# Editing a nanobody against a Reichenbachiella endonuclease

The starting design is a 113-residue nanobody (VHH), modelled on an endonuclease from Reichenbachiella sp. 5M10. The target sequence may be a single domain of that protein.

Target sequence: MTLGYRILARNYRYKRAEIDMIVSTEDLLLFVEVKYRKSERYGHPEAFVSPNQQSLILSAAAHYLEETRWPKAIRFDVFSVNAENKITHFEDAFH

Starting nanobody: DVQLQASGGGSVQAGGSLRLSCVASQNISNFYIMGWYRQVPGSQRERVALIMASSINYAGSVEGRFTISRDNAKNSIYLQMNNLKPEDSAVYYCRAWGRSSYWGQGTQVTVSS

Folding the sequences together gives this model.
């Protein structure tokens, strides 16, 4: 399922952290968390990823950036997937 | 177009303290990740501490001794280094990721035993 991105890694692991997908365009590297939700209640993007999970994701992303020496823009996104496989893409989901 | 200027390095005896500063030429709320790396001659730069809005990550070797902090009003991050050890001697670099990747100039930290 390429949404106009190249998939660089799936289930990227570093110590206790995992990033669900790492994808890129030519100029942007995306660290993506995928959340499966019943669509009863939609919260803010920050509510999908706890502060502890954000810290773990940050650590894994930093490791990936160090390994690849990525020189361009980065962003952290969330894809929300409901029971009918409908994807809602939250760009710039947490800082 | 972004400039990061690191300062505050120097010489100190083991057990001492130093505080590093990194001033950005733009609003630091525009960055996803900022932090500090260090390098000894002959080695690659290694992560020391990273900060984003609500999250902080430390290298294990500095946890409990170093504190990273951020002051958006001064467009700055800081590294308070306490209980310094000779193995902390290195050139320290400020780094930021946002719409690009940026490095600051290094500042030398030397810890004598």

All structures and binding outcomes here are computed rather than measured. Residues are numbered sequentially along each chain, not by an antibody scheme.

The nanobody sits across a hydrophobic patch built from helix, strand and loop residues. In CDR1, Tyr32 lies against target Ile74, Arg75, Phe76 and His95 and hydrogen-bonds to Asp92, while Ile33 meets target Leu58 and Phe76. In CDR2, Leu50 and Met52 cover target Leu58, Met52 also reaches Phe94, and Ser55 touches the target's own Ser55. In CDR3, Trp97 rests on target Leu65 and Ile74, and Gly98 pairs its backbone with that of Ile74. Framework Tyr37 hydrogen-bonds to target Glu66.

Each round edits the best design so far, called the parent. Edits come in pairs, so their separate effects can only be inferred.

## Round 1: I33W and A53T

With I33W and A53T in place, the target is predicted to be engaged worse than by the parent. Binder Ile33 had fitted against target Leu58 and Phe76, while Ala53 only grazed His95. The variant cannot be placed reliably, so its contacts are unknown, though tryptophan may be too bulky for this space. The parent stays.

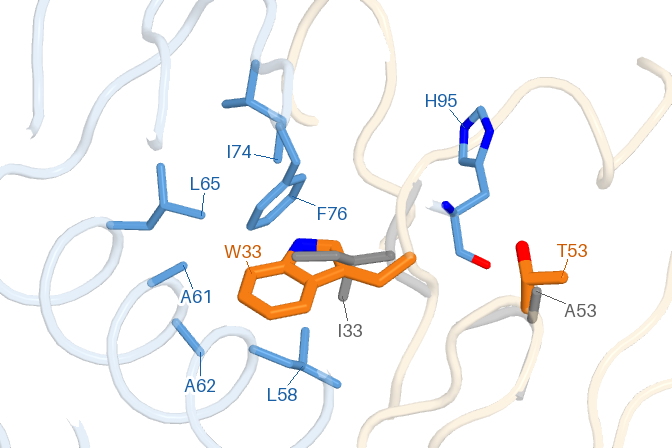
I33W and A53T laid onto the parent's pose near target Leu58, Phe76 and His95, with old side chains gray, new ones orange and target residues blue. Dashes in these pictures mark polar contacts in a single prediction; the text goes by what most predictions agree on, which may be fewer bonds.

## Round 2: Y32I and S54D

In comparison to the parent, the binder carrying Y32I and S54D shows a large gain in predicted affinity. Ile32 keeps target Ile74, Phe76 and His95 but gives up Arg75 and Asp92. Binder position 54 has no stable contact before or after.

Nearby, binder Met52 gains target Phe76, binder Ser55 gains target Gln54, and the Ile56 backbone bonds to target Ser55. A smaller residue at 32 may let CDR2 settle closer. Both edits are carried forward.

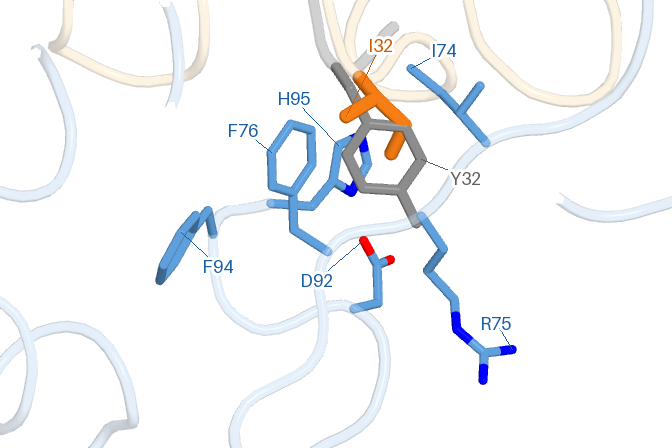
Y32I beside target Ile74, Arg75, Phe76, Asp92 and His95.

## Round 3: I32L and I56V

Introducing I32L and I56V is expected to lower binding sharply. Leu32 keeps target Ile74 and Phe76 and trades His95 for Arg75 and Phe94. Val56 preserves the backbone bond to target Ser55, and binder Leu50 gains target Ala62. These contacts do not explain the loss: touching more residues need not mean a better fit. Neither edit is kept.

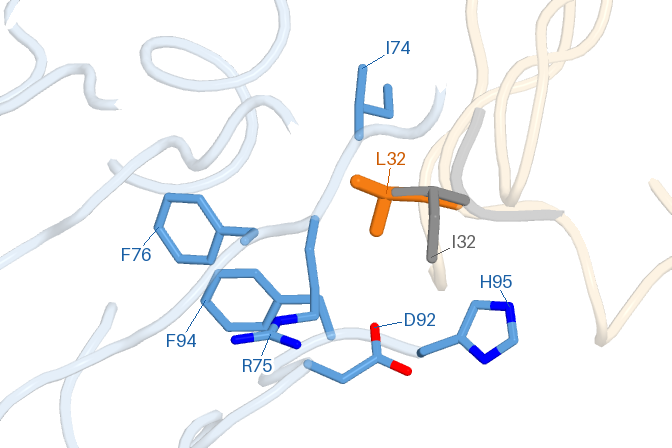
I32L among target Ile74, Arg75, Phe76, Phe94 and His95.

## Round 4: F31Q and S101D

Provided F31Q and S101D are present, the binder's modelled hold loosens greatly. Phe31 had brushed target His95, and Gln31 finds no lasting partner. Ser101 had rested on target Pro71 with a backbone hydrogen bond, whereas Asp101 only skims Trp70 and Pro71.

Binder Ser100 also loses its bond to Pro71, and the two Ser55 residues part. A charge, costly to strip of water, may suit this nonpolar part of the loop poorly. The parent stays.

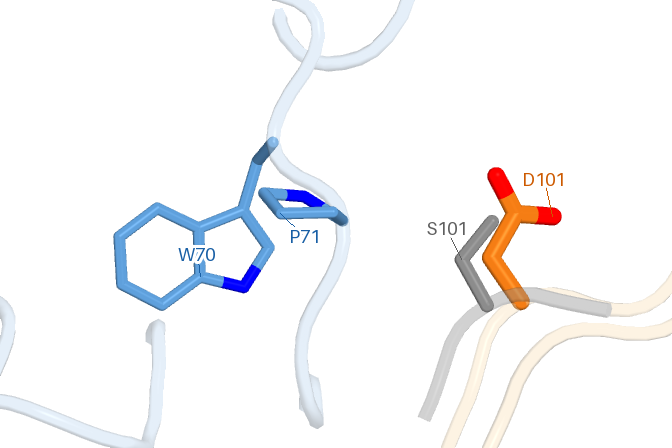
S101D next to target Trp70 and Pro71.

## Round 5: I32Y and M52I

The model suggests that I32Y and M52I leave affinity far lower than before. No dependable pose emerges. In the parent, Ile32 meets target Ile74, Phe76 and His95, and flexible Met52 spans Leu58, Phe76 and Phe94. A shorter, branched isoleucine may fail to bridge that patch, and the returning tyrosine may crowd it. Both edits are dropped.

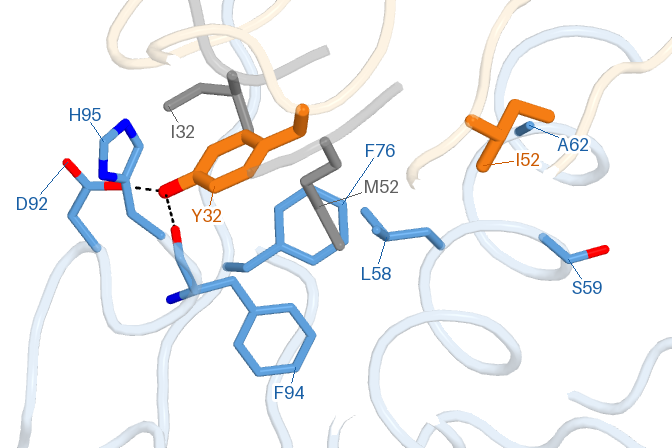
I32Y and M52I with target Leu58, Phe76, Asp92, Phe94 and His95.

## Round 6: S29L and I32L

Together, S29L and I32L likely disfavor complex formation, by a wide predicted margin. The Ser29 backbone had bonded to target His95, while Leu29 holds no steady contact. Leu32 touches target Ile74 and Arg75 but lacks the contacts of Ile32 with Phe76 and His95. Leucine at 32 now features in two large losses, hinting that shape matters there beyond hydrophobicity. The parent stays.

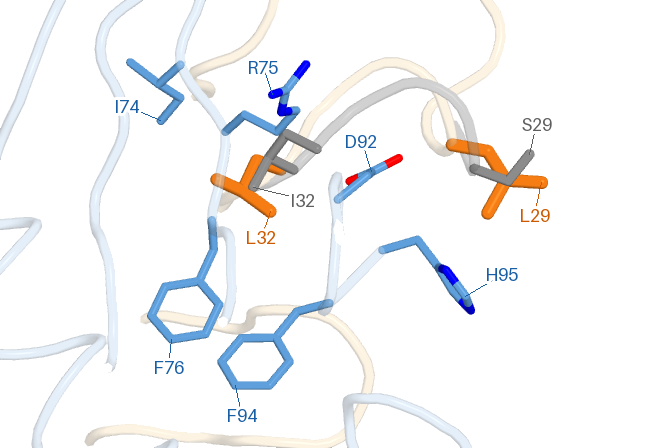
I32L and S29L near target Ile74, Arg75, Phe76 and His95.

## Round 7: I32Q and S100G

With I32Q and S100G in place, the target is predicted to be engaged better than by the parent. Gln32 lies along target Ile74, Arg75 and Phe76 and hydrogen-bonds to Asp92, though it leaves His95. Glutamine plausibly offers tyrosine's polar reach without the bulky ring.

Gly100 loses serine's bond to the backbone of target Pro71, and binder Arg99 loses its backbone pairing with target Ala73. The pair improves the design despite these losses and is carried forward.

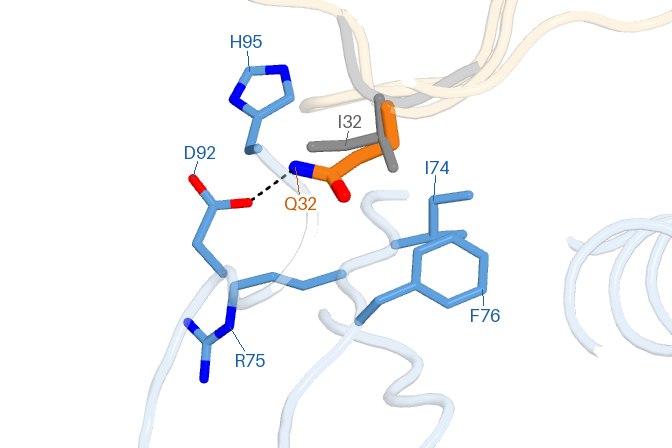
I32Q beside target Ile74, Arg75, Phe76 and Asp92.

## Round 8: G98N and G100Y

Compared with the parent, the binder carrying G98N and G100Y shows a large loss of computed affinity. Gly98 had paired with the backbone of target Ile74, and Gly100 had lightly touched Pro71, Lys72 and Ala73. The variant's pose is too uncertain to read. Glycine permits close approaches and unusual backbone angles, which position 98 may need. Neither edit is kept.

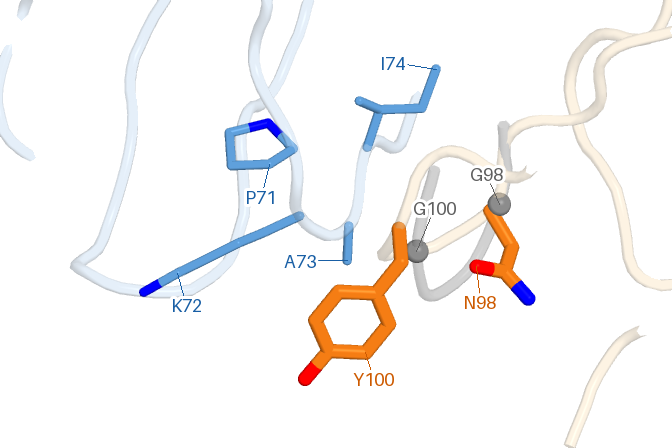
G98N and G100Y laid onto the parent's pose, by target Pro71, Lys72, Ala73 and Ile74.

## Round 9: S55G and N57D

Introducing S55G and N57D is expected to raise binding. Asp57 keeps asparagine's contacts with target Leu58 and Ser59 and adds a hydrogen bond to Ser59, a natural role for a carboxylate. Binder Ser55 had leaned on target Gln54 and Ser55, which Gly55 only grazes.

Meanwhile, binder Arg47, Ala53 and Asp54 gain target Ala62, Phe94 and Pro51, respectively. Removing a side chain may help the loop nestle against the helix. Both edits pass into the new parent.

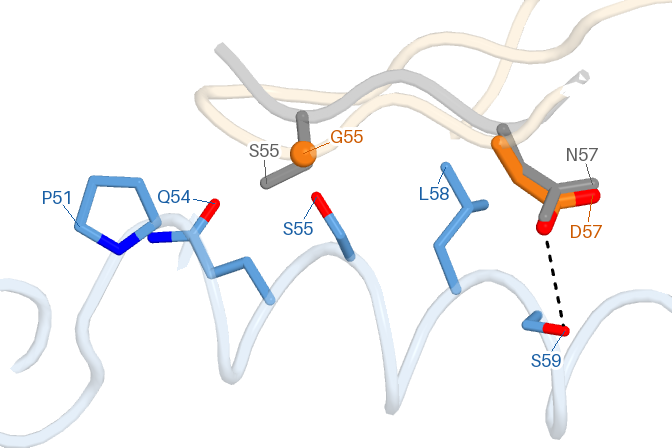
S55G and N57D along target Pro51, Gln54, Ser55, Leu58 and Ser59.

## Round 10: A53G and I56V

Provided A53G and I56V are present, the binder's predicted grip stays about the same. Gly53 loses alanine's contact with target Phe94, and Val56 loses the backbone bond to target Ser55. The pose shifts: binder Gln32 leaves target Ile74, Arg75 and Asp92 for Leu58, and Ile33 gains target Ala61 and Ala62. The new contacts may offset the lost ones. The parent stays.

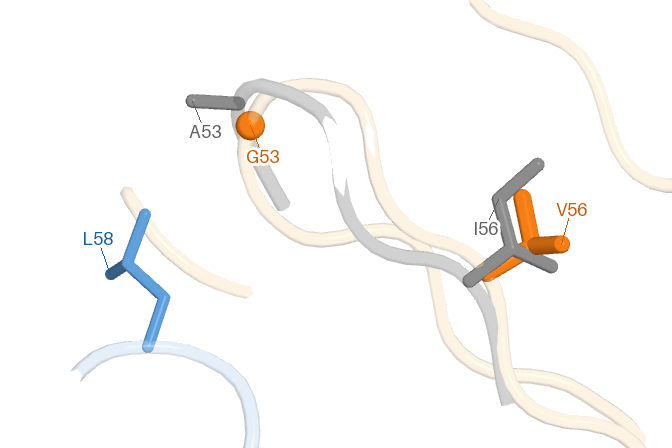
A53G and I56V near target Leu58, with the parent laid onto the new pose.

## Round 11: N30Y and R99I

The model suggests that N30Y and R99I leave affinity roughly where it was. Asn30 had only brushed target His95, and Tyr30 has no steady partner. Arg99 had skimmed target Lys72 and Ala73, and Ile99 just reaches Ala73. Both side chains seem peripheral, which would explain why such different chemistry matters little. Neither edit is kept.

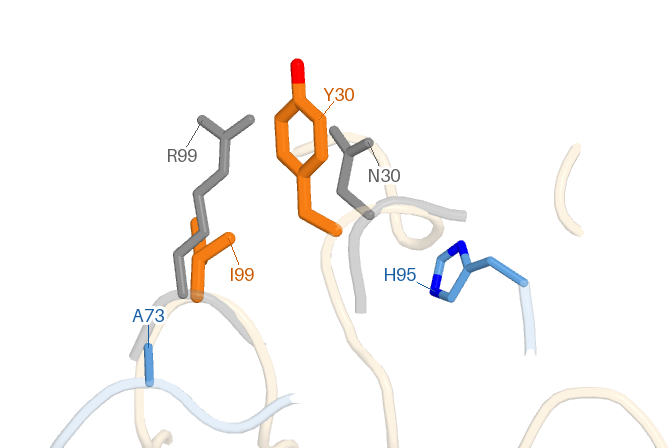
R99I and N30Y with target Ala73 and His95.

## Round 12: Q32Y and D57T

According to the model, Q32Y and D57T likely disfavor complex formation strongly. Tyr32 keeps glutamine's partners, including the bond to target Asp92, and adds His95. Thr57 retains target Leu58 but loses Ser59 and its hydrogen bond, and binder Met52 loses target Gln54. The missing bond, crowding by tyrosine, or both could be responsible. The parent stays.

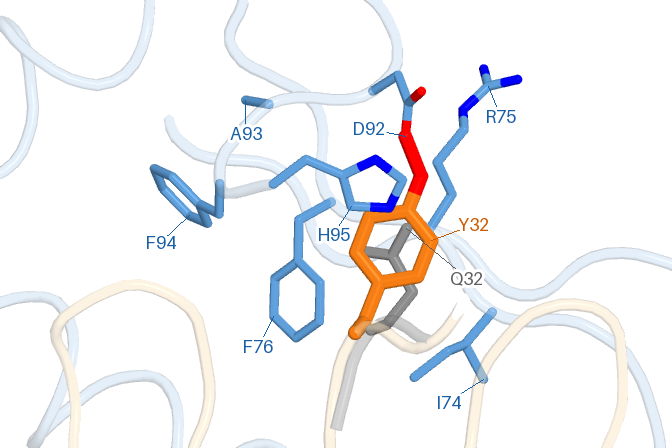
Q32Y against target Ile74, Arg75, Phe76, Asp92 and His95.

## Round 13: D57R and R99S

With D57R and R99S in place, the target is predicted to be engaged far worse than by the parent. Arg57 no longer rests on target Leu58 and Ser59, bonding instead to Tyr14 and the Ser59 backbone. Binder position 99 remains marginal.

The pose shifts, and binder Gln32 exchanges target Ile74, Arg75 and Asp92 for Leu58. Binder Ile33 and Gln44 gain target Ala62 and Arg69, respectively. A similar move by Gln32 is tolerated in round 10, so the long, positive residue at 57 may be the greater problem. Both edits are dropped.

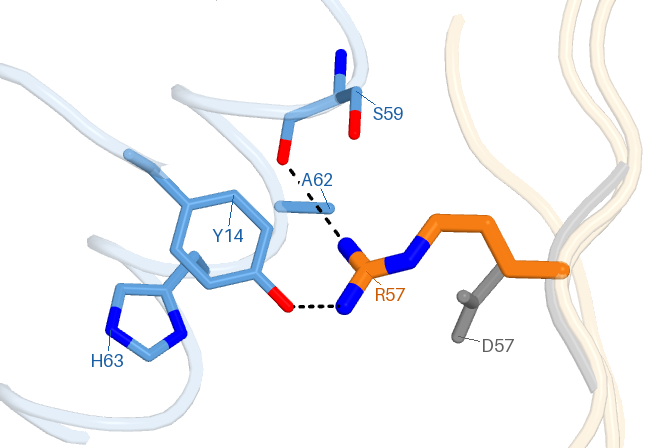
D57R near target Tyr14, Ser59, Ala62 and His63, with the parent laid onto the new pose.

## Round 14: I51L and G98V

In comparison to the parent, the binder carrying I51L and G98V shows a steep loss of predicted affinity. No reliable placement is found. Ile51 had scarcely touched target Leu58, whereas Gly98 had bonded to the Ile74 backbone. As in round 8, a side chain at 98 may obstruct that pairing, although the partner edit could contribute. The parent stays.

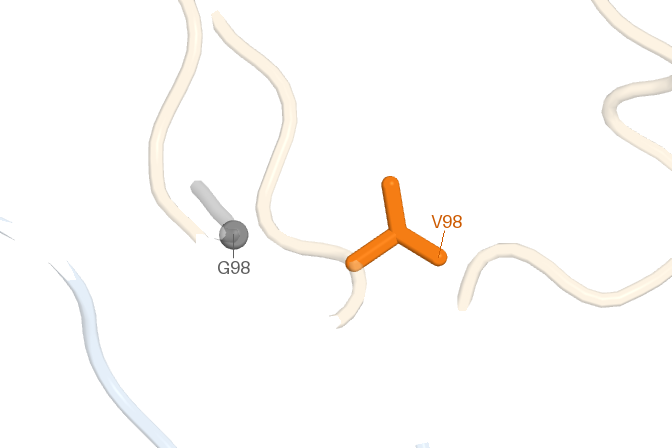
G98V, with no target residue close enough to be drawn.

## Round 15: G55L and R99Y

Introducing G55L and R99Y is expected to lower binding greatly. Leu55 presses on target Gln54, which glycine had only grazed, while Tyr99 stays as marginal as arginine. Binder Ser101 gains a backbone bond to target Pro71, but Gln32, Met52 and Ala53 lose target Arg75, Gln54 and Phe94, respectively. Bulk at 55 may prop CDR2 away from the surface. Neither edit is kept.

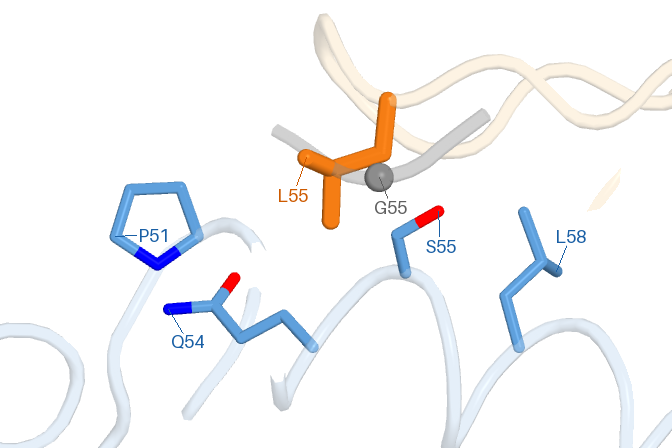
G55L facing target Pro51, Gln54, Ser55 and Leu58.

## Round 16: A53L and D54K

Provided A53L and D54K are present, the binder's modelled hold is about unchanged. Leu53 meets target Phe94 as alanine does. Lys54, like aspartate, rests on target Pro51 and bonds through its backbone to Gln54. These contacts need no particular charge, which may be why the reversal is tolerated. The parent stays.

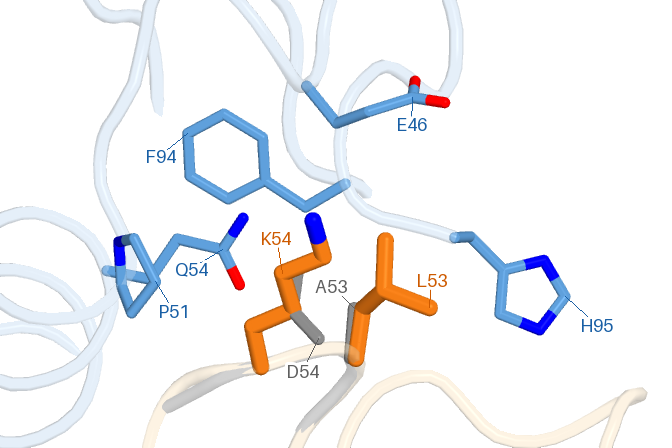
D54K and A53L near target Pro51, Gln54 and Phe94.

## The resulting design: Y32Q, S54D, S55G, N57D and S100G

The best design is the one from round 9. It is predicted to bind far better than the start, and its interface is modelled with confidence.

Final sequence: DVQLQASGGGSVQAGGSLRLSCVASQNISNFQIMGWYRQVPGSQRERVALIMADGIDYAGSVEGRFTISRDNAKNSIYLQMNNLKPEDSAVYYCRAWGRGSYWGQGTQVTVSS

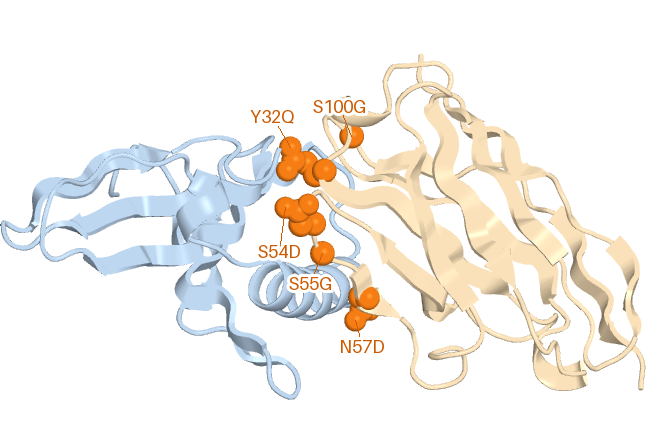
The final complex, with the target pale blue, the binder pale orange and side chains that differ from the start as orange spheres.

## What this target wants from a binder

The predictions favor hydrophobic cover for target Leu58, Leu65, Ile74, Phe76 and Phe94, supplied by binder Ile33, Leu50, Met52 and Trp97. Polar contacts surround it: binder Tyr37 hydrogen-bonds to target Glu66, Arg47 forms a salt bridge with the same residue, and the CDR1 backbone bonds to target His95. Binder positions 37, 47, 50 and 97 are never edited, so their roles rest on the modelled structure alone.

As far as paired edits can show, the favored binder has a slender, polar-tipped glutamine at 32 to reach target Asp92, an aspartate at 57 to bond with target Ser59, and glycines at 55 and 98 where the chains come close. Binder positions 30, 53, 54 and 99 appear more permissive.

The predictions argue against leucine or tyrosine at 32, bulk at 55, threonine or arginine at 57, and side chains at 98. With less evidence, they also disfavor tryptophan at 33, isoleucine at 52 and aspartate at 101.